Client: A tryptophan flanked by charged side chains stands out in my site on RecX, a regulatory protein from Candidatus Shapirobacteria.

The target sequence is: MVTKLVNERTDPQLWLDKAYRFLSYRPRSQHEISTYLQRKQASPQIIASVMAKLKRQKLLDDQEFIVWWVDQRARFRPRGKRALRFELRQKGVSGPSVETVLAGLDELKLAKKALKNHARSYRQAGRFLVQRGFGWSVIRPVLEEIFPKG

My starting minibinder is: MREFELSFEKRFLKWMLKLMEPIIERILERRSNGEPTNDYKEELLKLIERVEKNYEDYNKQYREEEEE

The predicted pose of the binder on its target:
């Protein structure tokens, strides 16, 4: 029996090192970590062990991940709440913790920021903001402010 | 205004510092046992490099709001 192969796949520290490398690029949701380990074919026992350790180390915190994700989107690619919910759901987070963070957003300000230096016709700006996930209750007043006769 | 930028950068830096702690503990543990530390030293250096690179990318991305 090749004990070294079994030891490598059952050694939680080797899997922790993979998780640390994955986390070194940015904070991750719990879903992202478990999915990553599953794709690398870690056993369910190893995944549970790694995630428990990361939680003790304060390296798994979905609330902090949601805040981080929303902040970086607002900074680099402003999106409306609908798009942010969709993106976060793809990362495995949804429900009250997401809605609490989104409630702090000024969607009108985000929509204006998203349109900055992309001044276009009323119709073109509207399509742009829809594609960025803003709803018409936000889009309409923004467009009317920028294009009064549009 | 730079307050939002400082908050994001500070949050990311705190994240990287938190991640360094278990790596440093592994280095110290392996030294006390007389075991090699090369892999963990390399991971620590990569984290330091990422802090610097993320700071540069942070500033560049702020100027590159291009449509994709």
């Amino acid at each position: 029996m090749v004990t070294k192969l079994v030891n490598e796949r059952t050694d939680p520290q080797l899997w922790l090192d993979k998780a640390y490398r994955f986390l070194s690029y940015r904070p991750r949701s719990q879903h992202e970590i478990s999915t990553y380990l599953q794709r690398k074919q870690a056993s369910p026992q190893i995944i549970a062990s790694v995630m428990a350790k990361l939680k003790r180390q304060k390296l798994l915190d979905d609330q902090e991940f949601i805040v981080w994700w929303v902040d970086q989107r607002a900074r680099f690619r402003p999106r409306g709440k609908r798009a942010l919910r969709f993106e976060l759901r793809q990362k495995g987070v949804s429900g009250p913790s997401v809605e609490t963070v989104l409630a702090g957003l000024d969607e009108l300000k985000l929509a204006k920021k998203a349109l900055k230096n992309h001044a276009r016709s009323y119709r073109q700006a509207g399509r742009f903001l829809v594609q960025r996930g803003f709803g018409w209750s936000v889009i309409r007043p923004v467009l009317e402010e920028i294009f009064p006769k549009g | 205004m730079r307050e939002f930028e400082l908050s994001f950068e500070k949050r990311f830096l705190k994240w990287m510092l938190k991640l360094m702690e278990p790596i440093i503990e592994r280095i110290l543990e392996r030294r006390s046992n007389g075991e090699p530390t090369n892999d963990y030293k390399e991971e620590l250096l990569k984290l330091i490099e990422r802090v610097e690179k993320n700071y540069e990318d942070y500033n560049k991305q702020y100027r590159e709001e291009e449509e994709e």

How do they meet?

Consultant: Every structure and binding effect I describe is computed, not measured. That tryptophan is the target's W68, contacted by F8 and R11 of the binder's first helix. This helix also crosses the target's L23, L59 and Y20, while the second reaches its D17, S24 and F76. Each variant is compared with the parent, the best design so far, and substitutions always name binder residues.

Client: What about M16T+R50F+Y58V?

Consultant: M16 grazes the target's S24, R50 hydrogen-bonds to S24 and lies against Y25, and Y58 contacts the target's R75 and F76. The variant is predicted to be deleterious, and no reliable binding arrangement emerges. Phenylalanine cannot supply arginine's hydrogen bond, but any of the substitutions could be responsible.

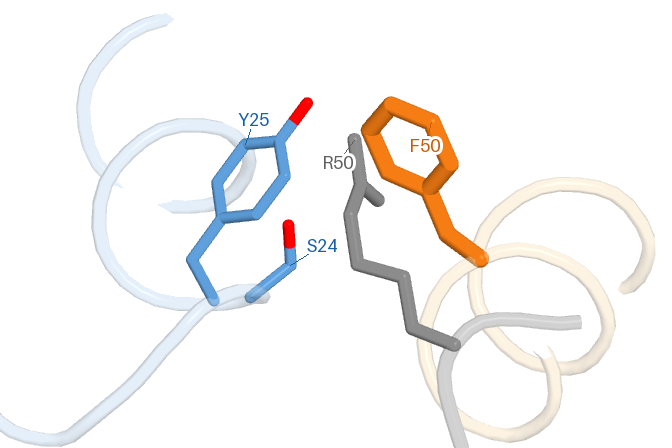
R50F near the target's S24 and Y25, with the old side chain gray, the new one orange and target residues blue. The close-ups each come from a single predicted structure, whose polar contacts are dashed; only those that persist from model to model count as bonds in the text.

Client: And F8E+L19F?

Consultant: F8 rests on the target's W68, D71, Q72, R75 and F76, and L19 on its Y20, L23, S24 and L59. This pair is predicted to be strongly deleterious, with no dependable placement of the binder. Glutamate may suit the aromatic patch poorly, or phenylalanine may crowd the leucine's space.

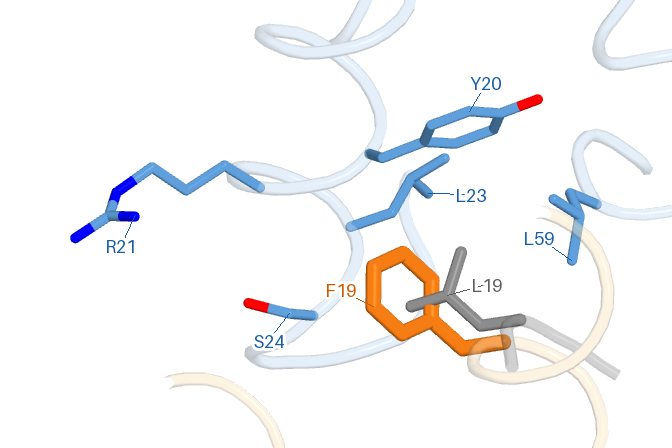
L19F with the target's Y20, R21, L23, S24 and L59.

Client: What does W15H do?

Consultant: W15 hydrogen-bonds to the backbone of the target's L23 and contacts its L23, R26, P27 and L59. Histidine is predicted to be beneficial, so this becomes the parent. H15 gives up L59 but hydrogen-bonds to the target backbone at both L23 and R26, and the binder's K18 gains a salt bridge with the target's E64. A compact ring with two nitrogens probably matches these backbone groups better.

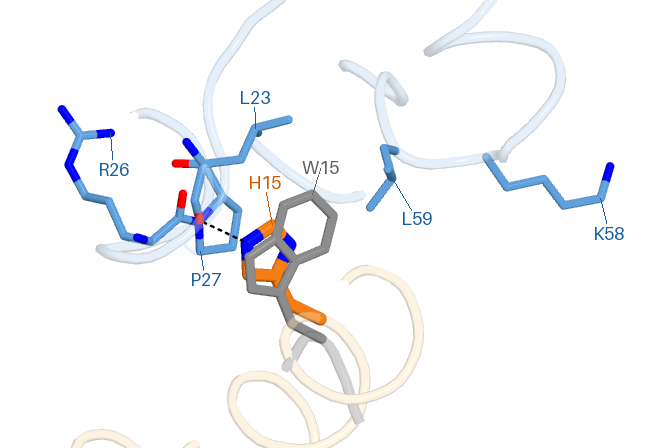
W15H with the target's L23, R26, P27, K58 and L59.

Client: How about E5F+L19W+Y62Q?

Consultant: E5 forms a salt bridge with the target's R75, L19 still sits among its Y20, L23, S24 and L59, and Y62 touches its R26. The prediction is strongly deleterious, and the complex cannot be modelled with confidence. A second aromatic at position 19 suggests crowding, though neither comes alone.

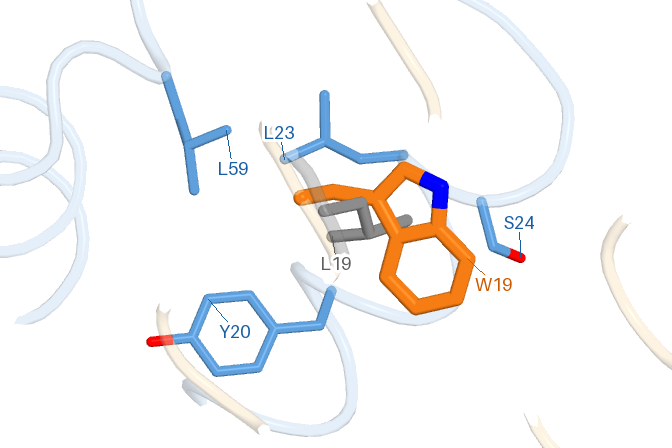
L19W with the target's Y20, L23, S24 and L59.

Client: What happens with F4L+Y62V?

Consultant: F4 leans on the target's R75, and Y62 on its R26. Together the substitutions are predicted to be beneficial, and both carry forward. Neither new residue keeps a steady contact, but the binder shifts, bringing its Q61, E65 and E68 to the target's F76, K113 and K116 respectively, the middle pair as a salt bridge. Smaller side chains may let the second helix settle differently.

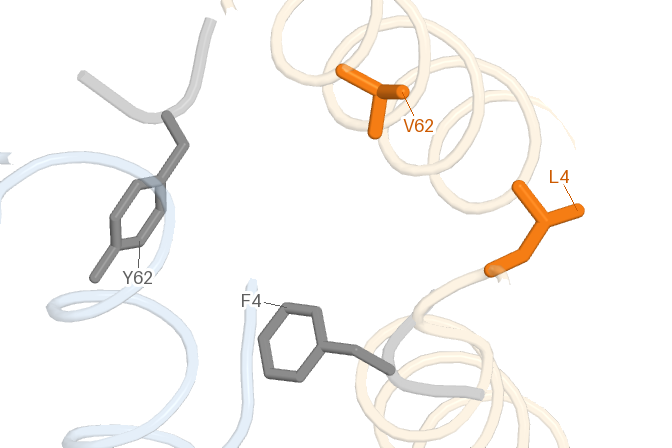
Y62V and F4L, with the old binder overlaid on the new pose.

Client: And L19I+E65D?

Consultant: L19 has its usual partners, and E65 makes that bridge to the target's K113. These are predicted to be deleterious. The binder moves, I19 loses the target's Y20, and D65 holds no contact. Aspartate may be too short, and isoleucine's branching may fit less well despite its similar chemistry.

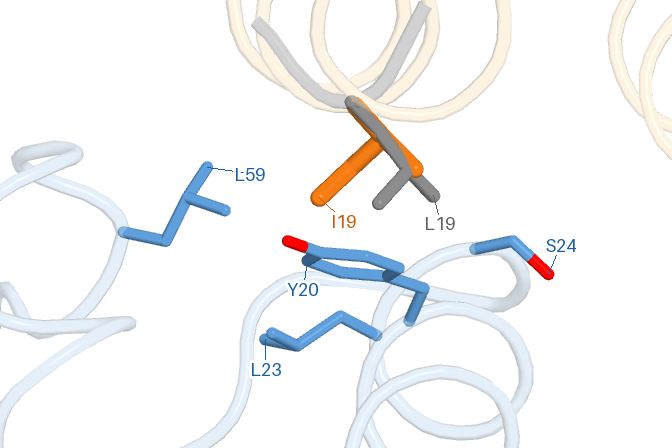
L19I with the target's Y20, L23, S24 and L59.

Client: What of F8M+M16N+E68Y?

Consultant: F8 covers the target's W68 patch, M16 contacts its S24, and the binder's E68 pairs with the target's K116. Expect a strongly deleterious effect. In a shifted complex, M8 loses the target's W68 and F76, N16 only brushes S24, and Y68 has no stable partner. Lost aromatic packing and lost charge pairing are both plausible causes.

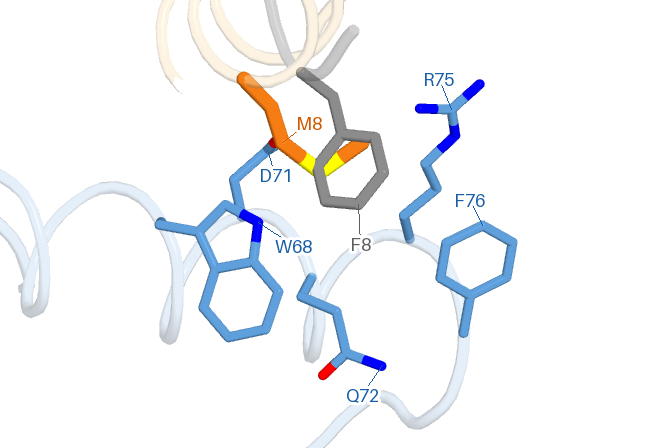
F8M with the target's W68, D71, Q72, R75 and F76.

Client: What does R50Q do by itself?

Consultant: R50 lies against the target's S24 and Y25, hydrogen-bonding to both. Glutamine is predicted to be deleterious. It hardly reaches either, and the binder's Q61 loses the target's F76. Arginine's length and multiple hydrogen-bond donors seem to matter here.

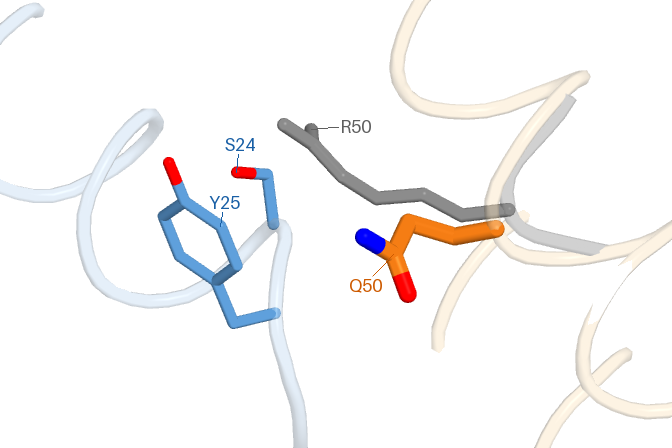
R50Q with the target's S24 and Y25.

Client: And V51N?

Consultant: V51, in the second helix, has no steady contact with the target. The substitution is predicted to be strongly deleterious. N51 makes none either, yet the binder shifts, and its M16, K18 and Y40 lose interactions with the target's S24, K58 and D17 respectively. Valine may support the packing between the binder's helices, which polar asparagine could disturb.

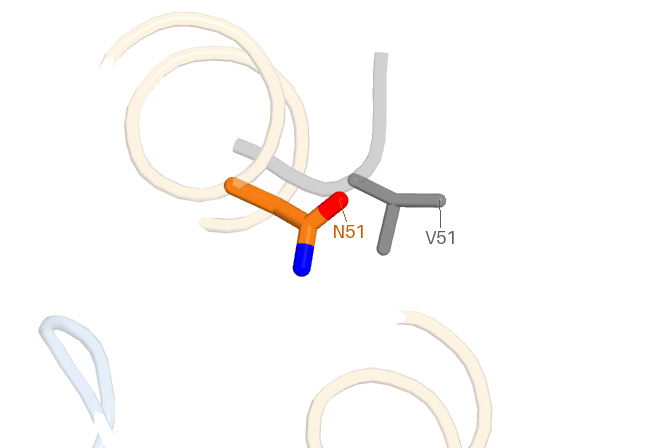
V51N, with no target residue close enough to draw.

Client: How does F8Y+L19I+R50E fare?

Consultant: F8 occupies the target's W68 patch, L19 sits by its L23, and R50 bonds to its S24 and Y25. The combination is predicted to be deleterious. Y8 and I19 keep the same partners, but E50 has none, and the binder's contacts with the target's F76 through Q61, and with K113 and K116, disappear. R50E is a reasonable suspect given R50Q, though it is not isolated.

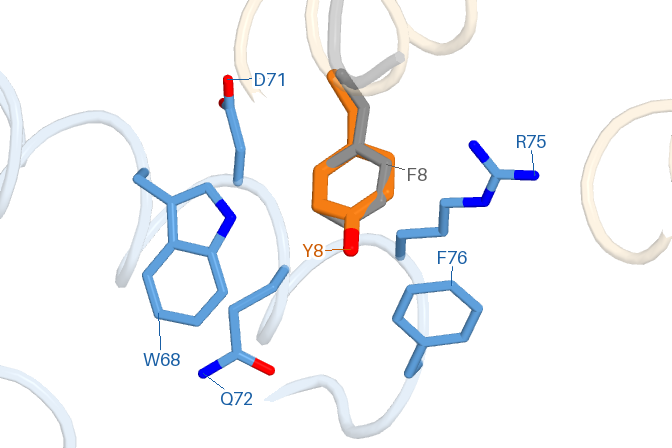
F8Y with the target's W68, D71, Q72, R75 and F76.

Client: What about Y40E?

Consultant: Y40 rests against the target's D17 and hydrogen-bonds to it. A deleterious effect is predicted. E40 makes no lasting contact, probably because glutamate cannot donate that bond and shares aspartate's negative charge.

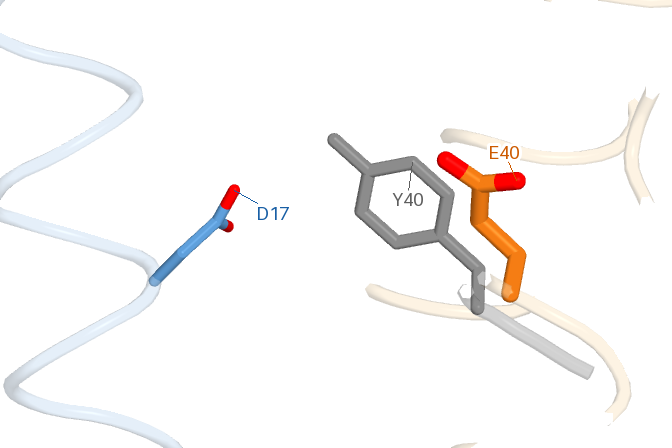
Y40E with the target's D17.

Client: And D57E?

Consultant: The binder's D57 just skims the target's F76. This substitution is predicted to be deleterious, and E57 has no steady contact. So faint a loss does not explain the result.

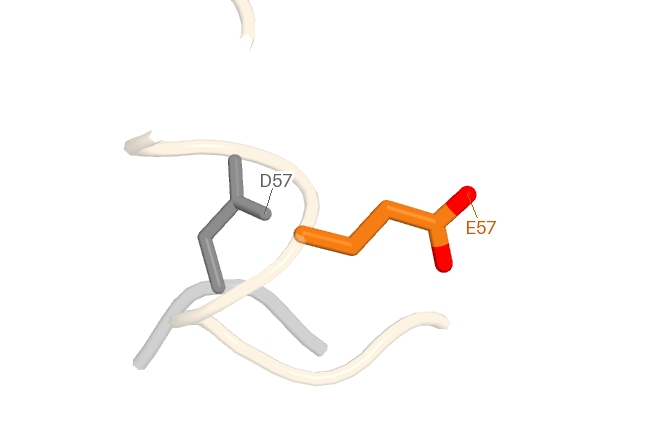
D57E, with the old binder overlaid on the new pose.

Client: How about E5R+K14Q+L47I?

Consultant: E5 now only grazes the target's R75, K14 has no steady partner, and L47 contacts the target's S24. The set is predicted to be beneficial and becomes the parent. The substituted positions keep much the same contacts. Elsewhere, the binder's I23 meets the target's Y20, and the binder's R26 forms a salt bridge with the target's D17. However, the binder's R11 loses its bridge to the target's D71, and its K18 and R50 each drop a hydrogen bond. Subtle repacking may be responsible, but no single substitution can take the credit.

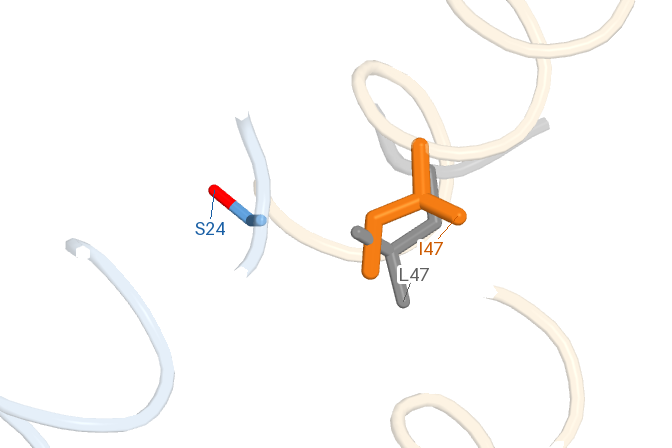
L47I with the target's S24.

Client: What happens with L6A+Y40E+Y58F?

Consultant: L6 has no regular target contact, Y40 bonds to the target's D17, and Y58 leans on its R75. This variant is predicted to be strongly deleterious. E40 sits near the like charge of D17, while A6 and F58 hold no contacts. Repulsion probably contributes, and the other substitutions may add to it.

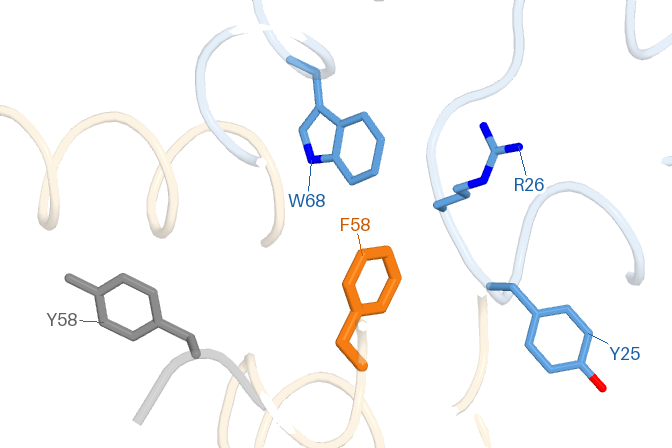
Y58F with the target's Y25, R26 and W68, the old binder overlaid on the new pose.

Client: And R11V?

Consultant: R11 forms a salt bridge with the target's E64 and touches its V67. Valine is predicted to be neutral, so the parent stays. V11 contacts the target's E64, V67 and W68, and the binder's K18 regains a hydrogen bond to the backbone of the target's K58. These gains may offset the lost bridge.

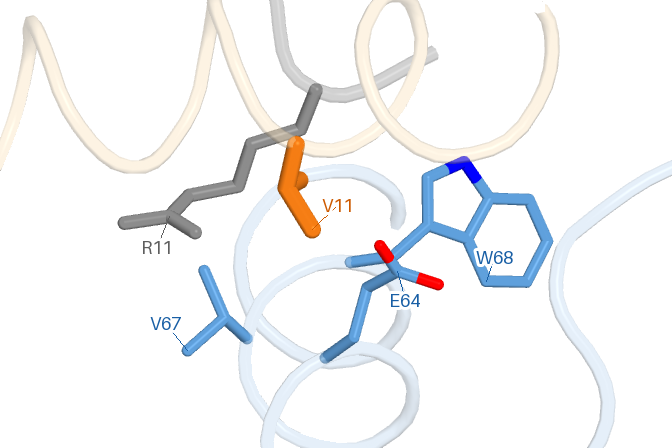
R11V with the target's E64, V67 and W68.

Client: What does V51N do in this parent?

Consultant: V51 still has no steady target partner. Once again the substitution is predicted to be strongly deleterious. N51 makes no contact, the binder moves, and its H15 loses the hydrogen bond to the backbone of the target's R26, although new contacts form elsewhere. The repeat supports a structural role for valine.

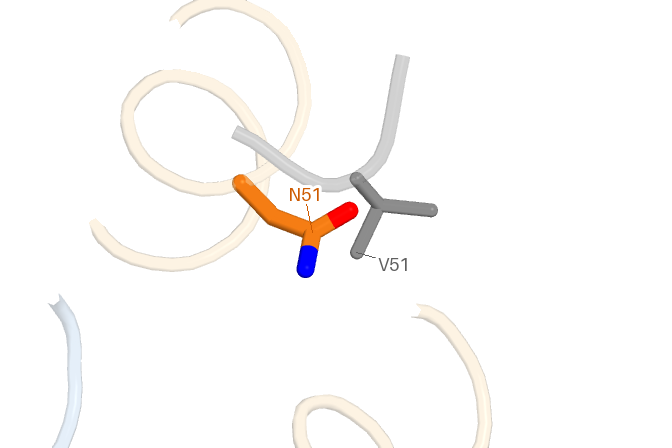
V51N, again with no target residue near enough to draw.

Client: How about S7P+R26K?

Consultant: S7 has no steady contact, while the binder's R26 touches the target's Q13 and bridges to its D17. The predicted effect is strongly deleterious. The binder adopts a different orientation, with P7 brushing the target's E64 and K26 unpartnered. Proline may disrupt the first helix, or lysine may fail to reproduce arginine's pairing.

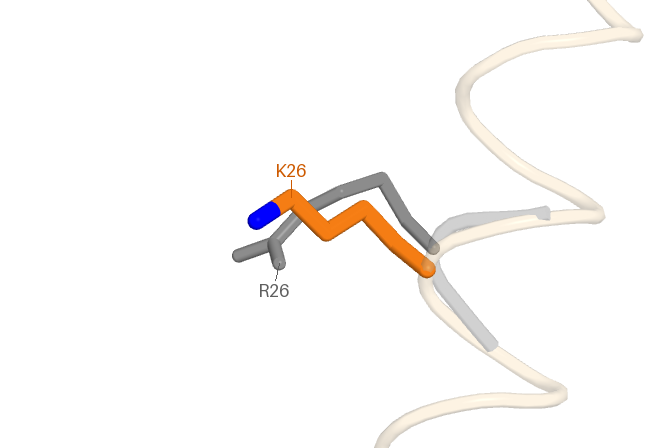
R26K, with the old binder overlaid on the new pose.

Client: And R11V+Y40E?

Consultant: R11 engages the target's E64 and V67, and Y40 its D17. Together they are predicted to be deleterious. V11 still touches E64 and V67, but E40 has no partner, and new polar contacts from the binder's H15 and K18 do not compensate. Since R11V alone is predicted to be neutral, Y40E is the likelier cause.

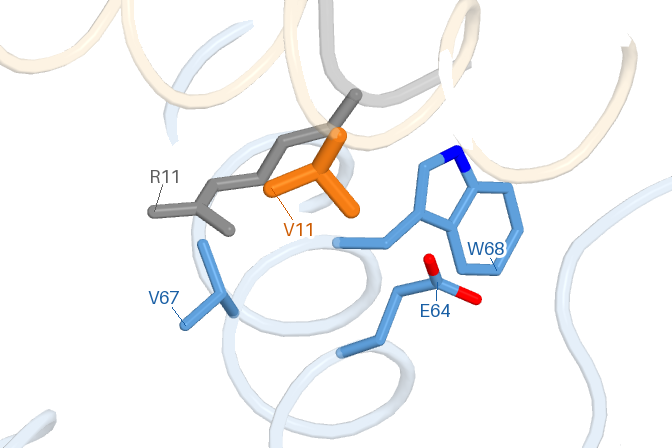
R11V with the target's E64, V67 and W68.

Client: Which design comes out best?

Consultant: The one carrying F4L+E5R+K14Q+W15H+L47I+Y62V. It is predicted to be far better than the start, with a confidently modelled interface.

Its sequence is: MRELRLSFEKRFLQHMLKLMEPIIERILERRSNGEPTNDYKEELLKIIERVEKNYEDYNKQVREEEEE

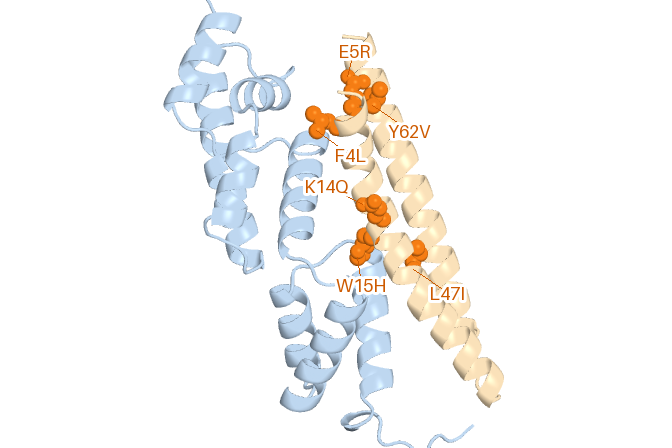
The final complex, target pale blue and binder pale orange, with side chains that differ from the start as orange spheres.

Client: So what does this target want from a binder?

Consultant: The predictions favor histidine at binder position 15, bonding to the target backbone at L23 and R26, and arginine at 50, reaching the target's S24 and Y25. The target's D17 suits a hydrogen-bond donor such as tyrosine at binder position 40. Single substitutions support all three.

With less certainty, since the evidence comes from combinations, they favor leucine at 19 against the target's Y20, L23 and L59, phenylalanine at 8 by its D71 and R75, and arginine at 26 facing its D17. Glutamates at 65 and 68 complement the target's K113 and K116, and smaller hydrophobic residues at 4 and 62 do well as a pair. Position 11 accepts arginine or valine.

They favor keeping valine at 51 and aspartate at 57, although neither has much direct contact. Above all, they argue against asparagine at 51 and glutamate at 40, and more tentatively against aromatics at 19 and proline within the first helix.